Client: The target is a DUF4440 domain-containing protein from unclassified Hyphomicrobiales, possibly just one domain of it: MERSLLDCATAEIVERHEFFVRWYTDPSPDGAEFARSETAFDAEFVMVTPDGDAHGHAQVIEFLRGARGSADAGFRIAIEAVEPLWQGEDAILVGYVEAQQRDGLSTRRRSSALFVRSEAAPQGVAWRHLQETWLDMKT

The starting nanobody, numbered sequentially rather than by an antibody scheme, is: DVQLQESGGGLVQAGGSLRLSCAASGSSISLFAVGWWRQAPGKEREFVARIRHSGSIELADSVKGRFTISIDSAENTLALQMNRLKPEDTAVYYCFASFDWPYWGQGTQVTVSS

Co-folded model of the target and the binder:
Amino acid sequence: MERSLLDCATAEIVERHEFFVRWYTDPSPDGAEFARSETAFDAEFVMVTPDGDAHGHAQVIEFLRGARGSADAGFRIAIEAVEPLWQGEDAILVGYVEAQQRDGLSTRRRSSALFVRSEAAPQGVAWRHLQETWLDMKT
Amino acid sequence: DVQLQESGGGLVQAGGSLRLSCAASGSSISLFAVGWWRQAPGKEREFVARIRHSGSIELADSVKGRFTISIDSAENTLALQMNRLKPEDTAVYYCFASFDWPYWGQGTQVTVSS
């Protein structure tokens, strides 16, 4: 075992969000990069958005496919405060903060993400569950 | 990306009705929480109505009993039926769709004359 689950999950969080920036800002991106990104998500993946809507794997992939080139050129994501919250033998729960610049606005969201060990995934772990909450916003 | 186009705005007398439509393209409207906000001259944009991805419907207190929001998944459209309109409903009405970030239409003017 050459890399810890935390190291794998941290790399996946950072690299995936770097991919999102490229995908959202490039109207003609490399389709092979999108296909590789699809393998990062477990087949039973669920995402709960900051507004409380839950989406399964197929819905998230369909959304991402349609998001190509959809953000302004200033779109940026910074990942902050990555920390382990719980770890089992083949899974890790990680917390982090995602700061974005988009459409001239600055936002932050706190995320809790469950990763499971996966040989098929680019970083050796796959997203199994993601829940996000707006920081400093009132519902 | 999802693109939204409103239609159906116009001038109507108080007590009348108007139906706004929002056509979505680029993605299925069912992927999103969808709804309407409005902005009167000199005021902040305010919430009107929303259908969440779950199907839950939320309406602002000022429009409950008068406005109805609906989606047509086959046509990929969102509608706002506005009944018993008041001069206070005069505003630009914006369609929105949100997965984890809001996409907005260009807006359509509704003017309610007394």

How does it sit?

Consultant: All structures and binding effects here are computed, not measured in a laboratory. In CDR1, binder Leu31 and Phe32 lie against the target helix carrying Gln59, Glu62 and Phe63. In CDR2, binder Arg52 and His53 hydrogen-bond around target Asp51 and Asp53. CDR3 reaches from target Phe63 across to Arg109.

Client: Binder Phe32 rests on target Phe63, and binder Arg52 hydrogen-bonds to target Asp51's backbone. Does Phe32Met + Arg52Leu weaken or strengthen the association?

Consultant: It is predicted to weaken it greatly. No reliable binding arrangement emerges, so neither edit can be singled out.

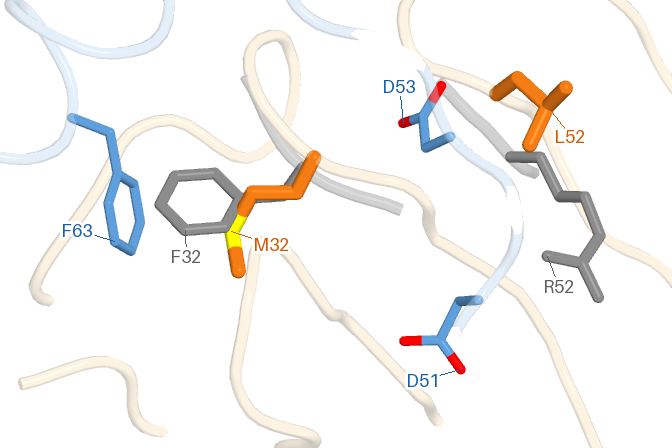
Phe32Met + Arg52Leu near target Asp51, Asp53 and Phe63, with old side chains gray, new ones orange and target residues blue. Each close-up shows one of several predicted models, with close polar atoms joined by dashes; the discussion ignores those that don't recur across predictions.

Client: Binder Ser98 just grazes target Asp51. Does Ser98Tyr + Phe32Gly, which also removes the ring against target Phe63, reduce the hold?

Consultant: Yes, the predicted hold drops sharply, and the model cannot place the binder with confidence. Both failed candidates remove Phe32, which suggests its ring matters without proving it.

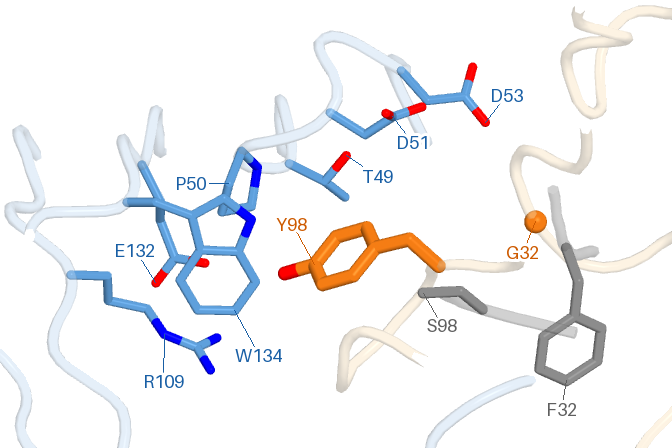
Phe32Gly + Ser98Tyr with target Asp51, Asp53 and Arg109.

Client: Binder Pro102 has no lasting contact with the target. Is Pro102Arg an upgrade?

Consultant: Yes, a predicted upgrade, and it becomes the working design. The arginine forms a salt bridge with target Asp51 and hydrogen-bonds to target Lys138's backbone. Binder Asp100 also gains a hydrogen bond to target Tyr24, while binder Phe99 leaves target Met47 and Thr49. Pairing a positive charge with the acidic loop probably helps.

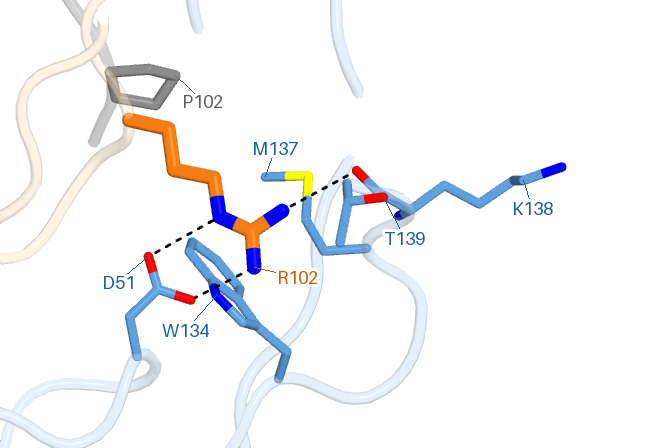
Pro102Arg with target Asp51, Trp134 and Lys138.

Client: Binder Ser98 now hydrogen-bonds to target Asp51, and binder Tyr103 lies on target Phe63. Does Ser98Arg + Tyr103Phe weaken or strengthen binding?

Consultant: It weakens it in the prediction. Phe103 keeps the ring contact and Arg98 forms salt bridges with target Asp51 and Asp53, but binder His53 loses touch with target Asp53. The long arginine may displace its neighbors, though the lost tyrosine hydroxyl could also matter.

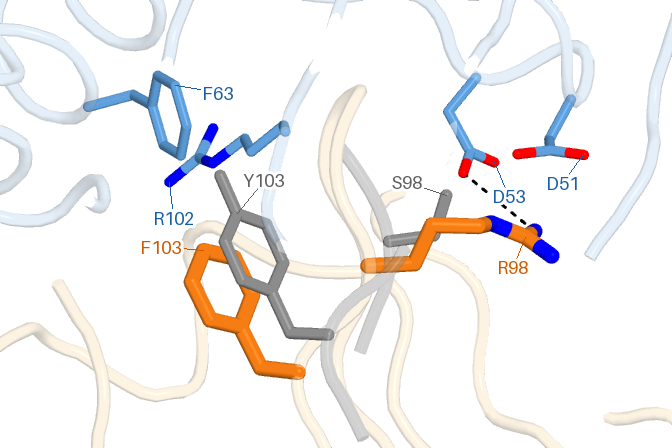
Ser98Arg + Tyr103Phe with target Asp51, Asp53 and Phe63.

Client: Binder Ala33 brushes target Asp53, while binder Phe99 nestles against target His55, Val60 and Phe63. Does Ala33Val + Phe99Met loosen the hold?

Consultant: Yes, the modelled hold is much looser. Val33 meets target Asp53 and Met99 keeps phenylalanine's partners, but CDR2 loses hydrogen bonds to target Asp51 and Gln59. A flexible chain may fill this spot less well than a ring, or the branched valine may disturb CDR2.

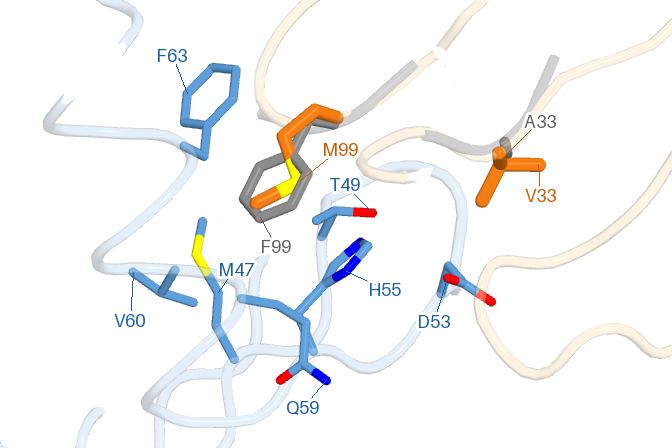
Ala33Val + Phe99Met with target Asp53, His55, Val60 and Phe63.

Client: Binder Trp101 touches target Arg102, Thr107 and Trp134 and hydrogen-bonds to target Asp103. Is Trp101Phe + Ser98Asp, replacing the serine bonded to target Asp51, an upgrade?

Consultant: No, a large predicted downgrade. Phe101 retains only target Arg102, and Asp98 puts a negative charge beside target Asp51. Repulsion and the smaller ring, which cannot donate a hydrogen bond, are both plausible causes.

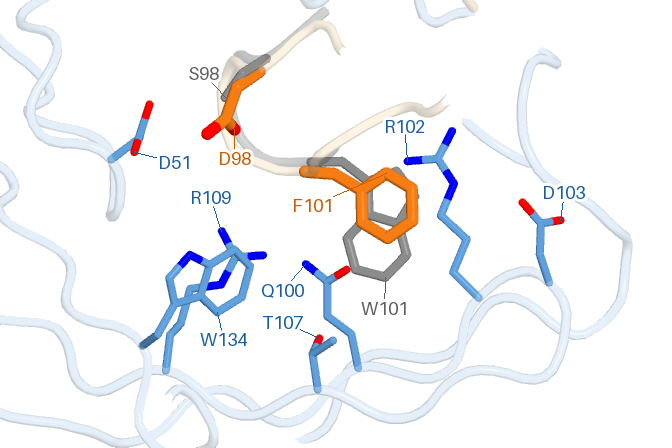
Ser98Asp + Trp101Phe with target Asp51, Arg102, Asp103 and Trp134.

Client: What does Phe99Tyr + Trp101Ile do to the association, replacing the binder's rings by target Val60 and Trp134 respectively?

Consultant: It is expected to weaken it severely. Tyr99 loses target Val60, and Ile101 reaches only target Arg102. A hydroxyl may fit poorly beside the nonpolar valine, and isoleucine lacks tryptophan's broad face.

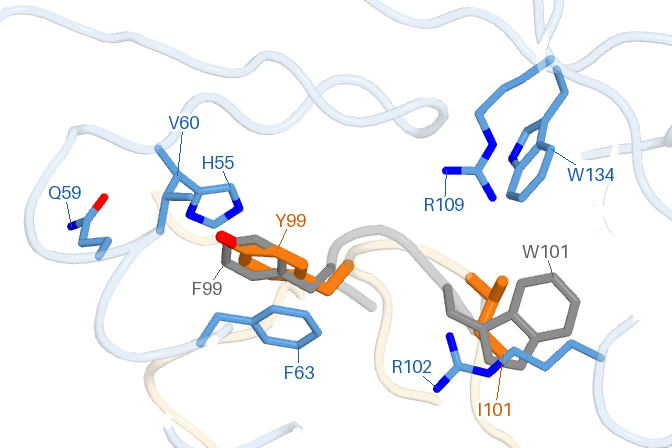
Phe99Tyr + Trp101Ile with target Val60, Phe63, Arg102 and Trp134.

Client: Binder Arg102 pairs with target Asp51 and bonds to target Lys138, and binder Tyr103 leans on target Phe63. Does Arg102Gln + Tyr103Met reduce the hold?

Consultant: Yes, the computed hold is reduced. Gln102 offers target Asp51 only a neutral hydrogen bond, and Met103 finds no stable partner. Losing either the charge pair or the ring could explain it.

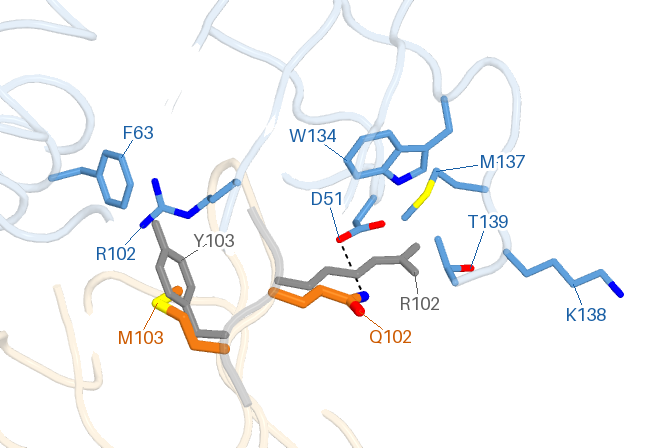
Arg102Gln + Tyr103Met with target Asp51, Phe63 and Lys138.

Client: Binder Arg52 bonds to target Asp51's backbone and pairs with target Asp53. Binder Asp100 touches target Phe63 and hydrogen-bonds to target Tyr24 and Arg109. Is Arg52Trp + Asp100Glu an upgrade?

Consultant: Yes, the prediction improves, and both edits enter the working design. Trp52 lies across target Asp51, Gly52 and Asp53. Glu100 gives up target Tyr24 but forms a salt bridge with target Arg109. Broader packing and longer reach may outweigh its closeness to the like charges of target Glu98 and Glu132.

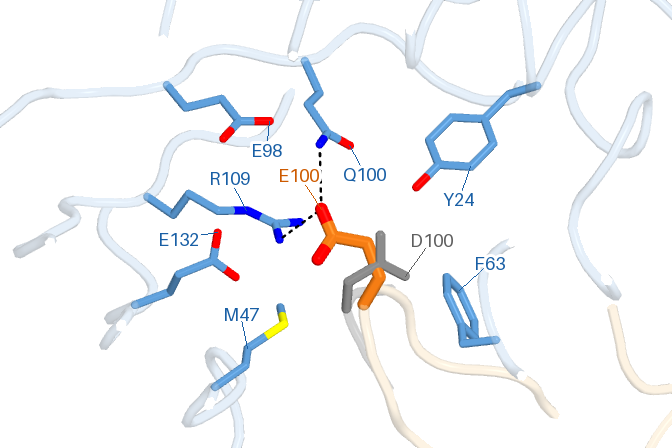
Asp100Glu with target Tyr24, Glu98, Arg109 and Glu132.

Client: Binder Ala33 now touches target Asp53 and bonds to it through the backbone. Binder Arg102 pairs with target Asp51 and rests on target Trp134. Does Ala33Tyr + Arg102Tyr weaken or strengthen binding?

Consultant: Predicted binding is far weaker. Both tyrosines hydrogen-bond to target Asp51, and Tyr102 also reaches target Met137, but its salt bridge and position 33's backbone bond are gone. Neutral rings may be poor substitutes for those interactions.

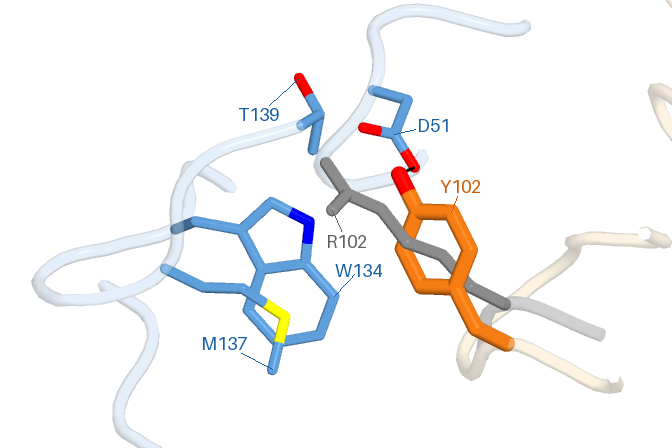
Arg102Tyr with target Asp51, Trp134 and Met137.

Client: Binder Glu100 touches target Phe63 and pairs with target Arg109. Does Glu100Asp alone reduce the hold?

Consultant: Yes, the model gives a looser hold. Asp100 regains target Tyr24 but loses the salt bridge, and binder Trp101 slips off target Tyr24, Phe63 and Phe75. Glutamate therefore contributes in its own right, perhaps because its extra length seats the loop better.

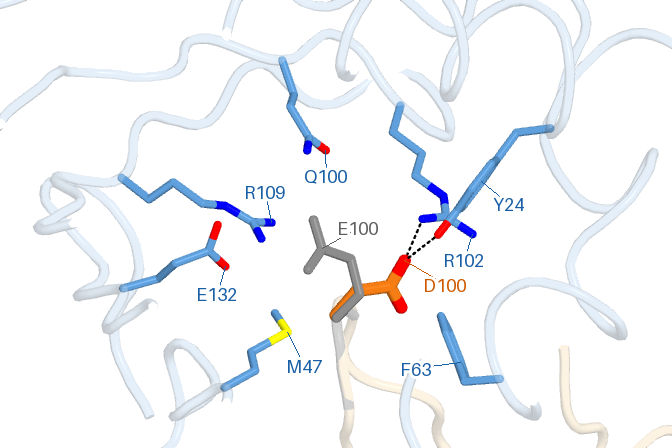
Glu100Asp with target Tyr24, Phe63 and Arg109.

Client: Binder Leu31 lies along target Gln59, Glu62 and Phe63, and binder Phe99 against target His55, Val60 and Phe63. Is Leu31His + Phe99His an upgrade?

Consultant: No, a steep predicted downgrade, with no trustworthy placement of the binder. Polar histidines probably suit the nonpolar patch around target Phe63 poorly, though their effects cannot be separated.

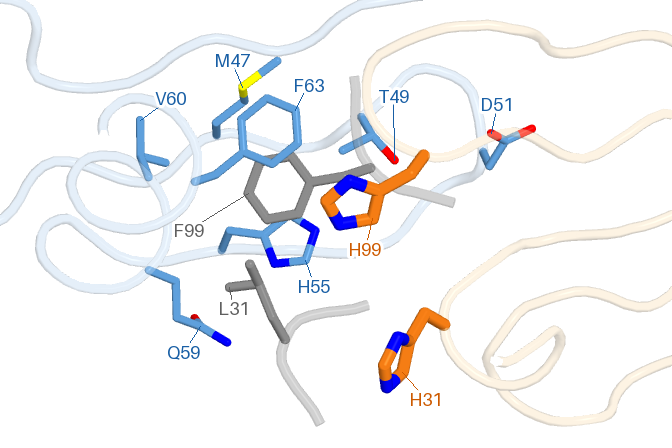
Leu31His + Phe99His with target His55, Gln59, Val60 and Phe63.

Client: Binder Trp101 now sits among target Tyr24, Phe63, Phe75 and Arg102, hydrogen-bonding to target Gln100. Does Trp101Tyr + Glu100Asp, shortening the acid paired with target Arg109, weaken or strengthen the association?

Consultant: It weakens the modelled association. Asp100 lacks the salt bridge, and Tyr101 leaves the aromatic cluster, keeping target Arg102 and bonding to target Asp103. Glu100Asp alone also loses ground, so tyrosine's share is unclear.

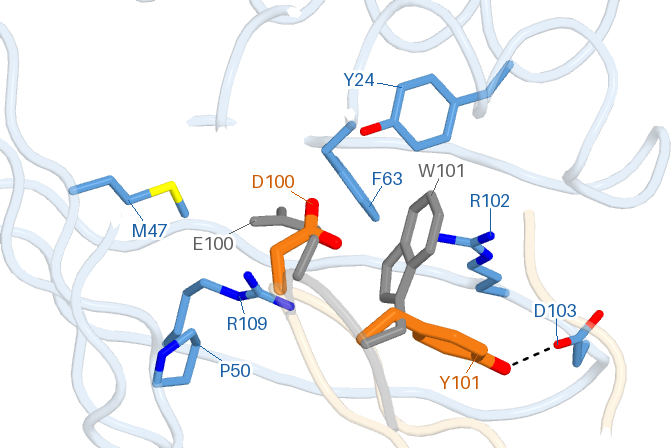
Glu100Asp + Trp101Tyr with target Tyr24, Phe63, Arg102, Asp103 and Arg109.

Client: Binder Ser98 bonds to target Asp51, and binder Phe99 still meets target His55, Val60 and Phe63. Does Ser98Asn + Phe99Tyr reduce the hold?

Consultant: Yes, drastically in the prediction, which finds no convincing complex. Both edits add bulk where space may be tight, but there are no dependable contacts to confirm that.

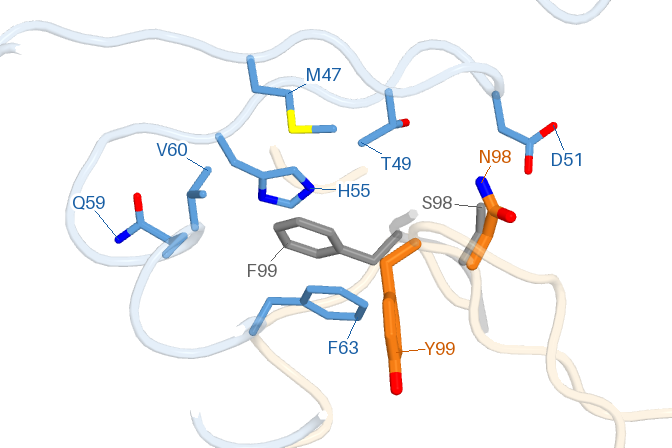
Ser98Asn + Phe99Tyr, laid onto the working design's pose, with target Asp51, His55, Val60 and Phe63.

Client: Binder Ser27 makes no consistent contact, and binder Ala33 touches and backbone-bonds to target Asp53. Is Ser27Met + Ala33Leu an upgrade?

Consultant: Yes, a computed upgrade, and the working design takes both. Met27 reaches target Phe63 and Gly66, while Leu33 preserves alanine's contacts. Extra nonpolar coverage of the helix is a likely reason, though neither edit appears alone.

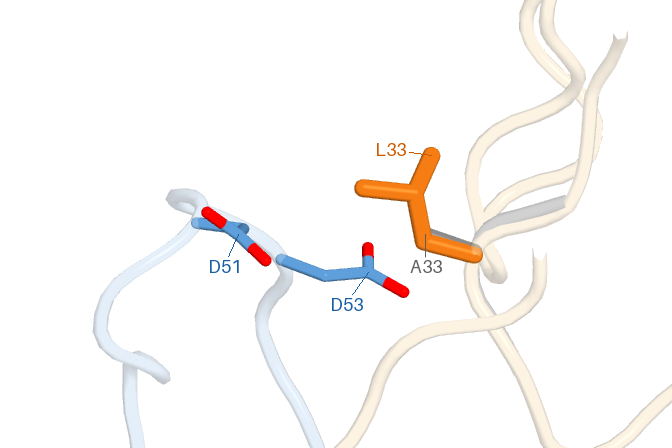
Ala33Leu with target Asp51 and Asp53.

Client: Does Phe99Ile, replacing the binder's ring against target His55, Val60 and Phe63, weaken or strengthen binding?

Consultant: It weakens predicted binding. Ile99 loses target Val60, and binder Asp1 loses its backbone hydrogen bond to target Gly66. Being nonpolar seems insufficient here, and phenylalanine's size and flat shape probably matter.

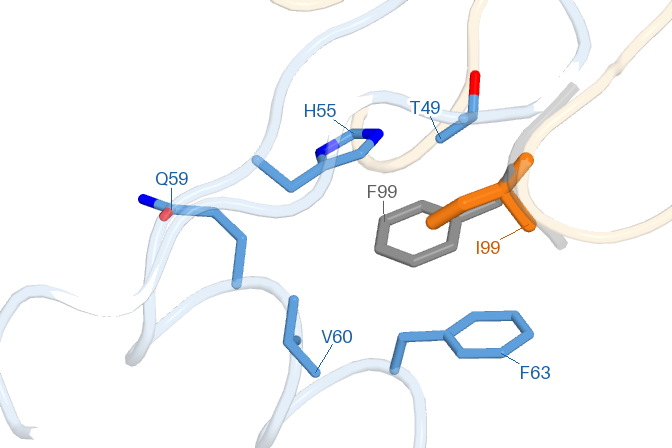
Phe99Ile with target His55, Val60 and Phe63.

Client: Which design is best overall?

Consultant: The one carrying Ser27Met + Ala33Leu + Arg52Trp + Asp100Glu + Pro102Arg. It is predicted to bind far better than the start, with a confidently modelled interface: DVQLQESGGGLVQAGGSLRLSCAASGMSISLFLVGWWRQAPGKEREFVARIWHSGSIELADSVKGRFTISIDSAENTLALQMNRLKPEDTAVYYCFASFEWRYWGQGTQVTVSS

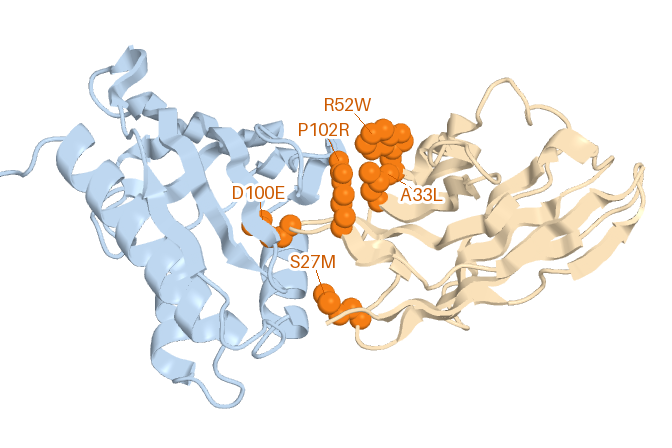
The whole final complex, target pale blue and binder pale orange, with side chains that differ from the start as orange spheres.

Client: What does this target want from a binder?

Consultant: The predictions favor nonpolar and aromatic cover around target Phe63, supplied by binder Met27, Leu31, Phe32, Phe99, Trp101 and Tyr103. Phe99 also reaches target Val60, and Trp101 reaches target Tyr24 and Phe75. They favor well-placed opposite charges too: binder Arg102 for target Asp51, and binder Glu100 for target Arg109. Along target Asp51 to Asp53, the favored design has a small hydrogen-bonding Ser98, a broad Trp52, and backbone bonds from Leu33 and His53.

They disfavor replacing binder Phe99 or shortening Glu100, each of which is costly alone. On evidence from paired edits only, they also argue against bulk or negative charge at binder position 98, a neutral residue at 102, and smaller side chains at 32 or 101.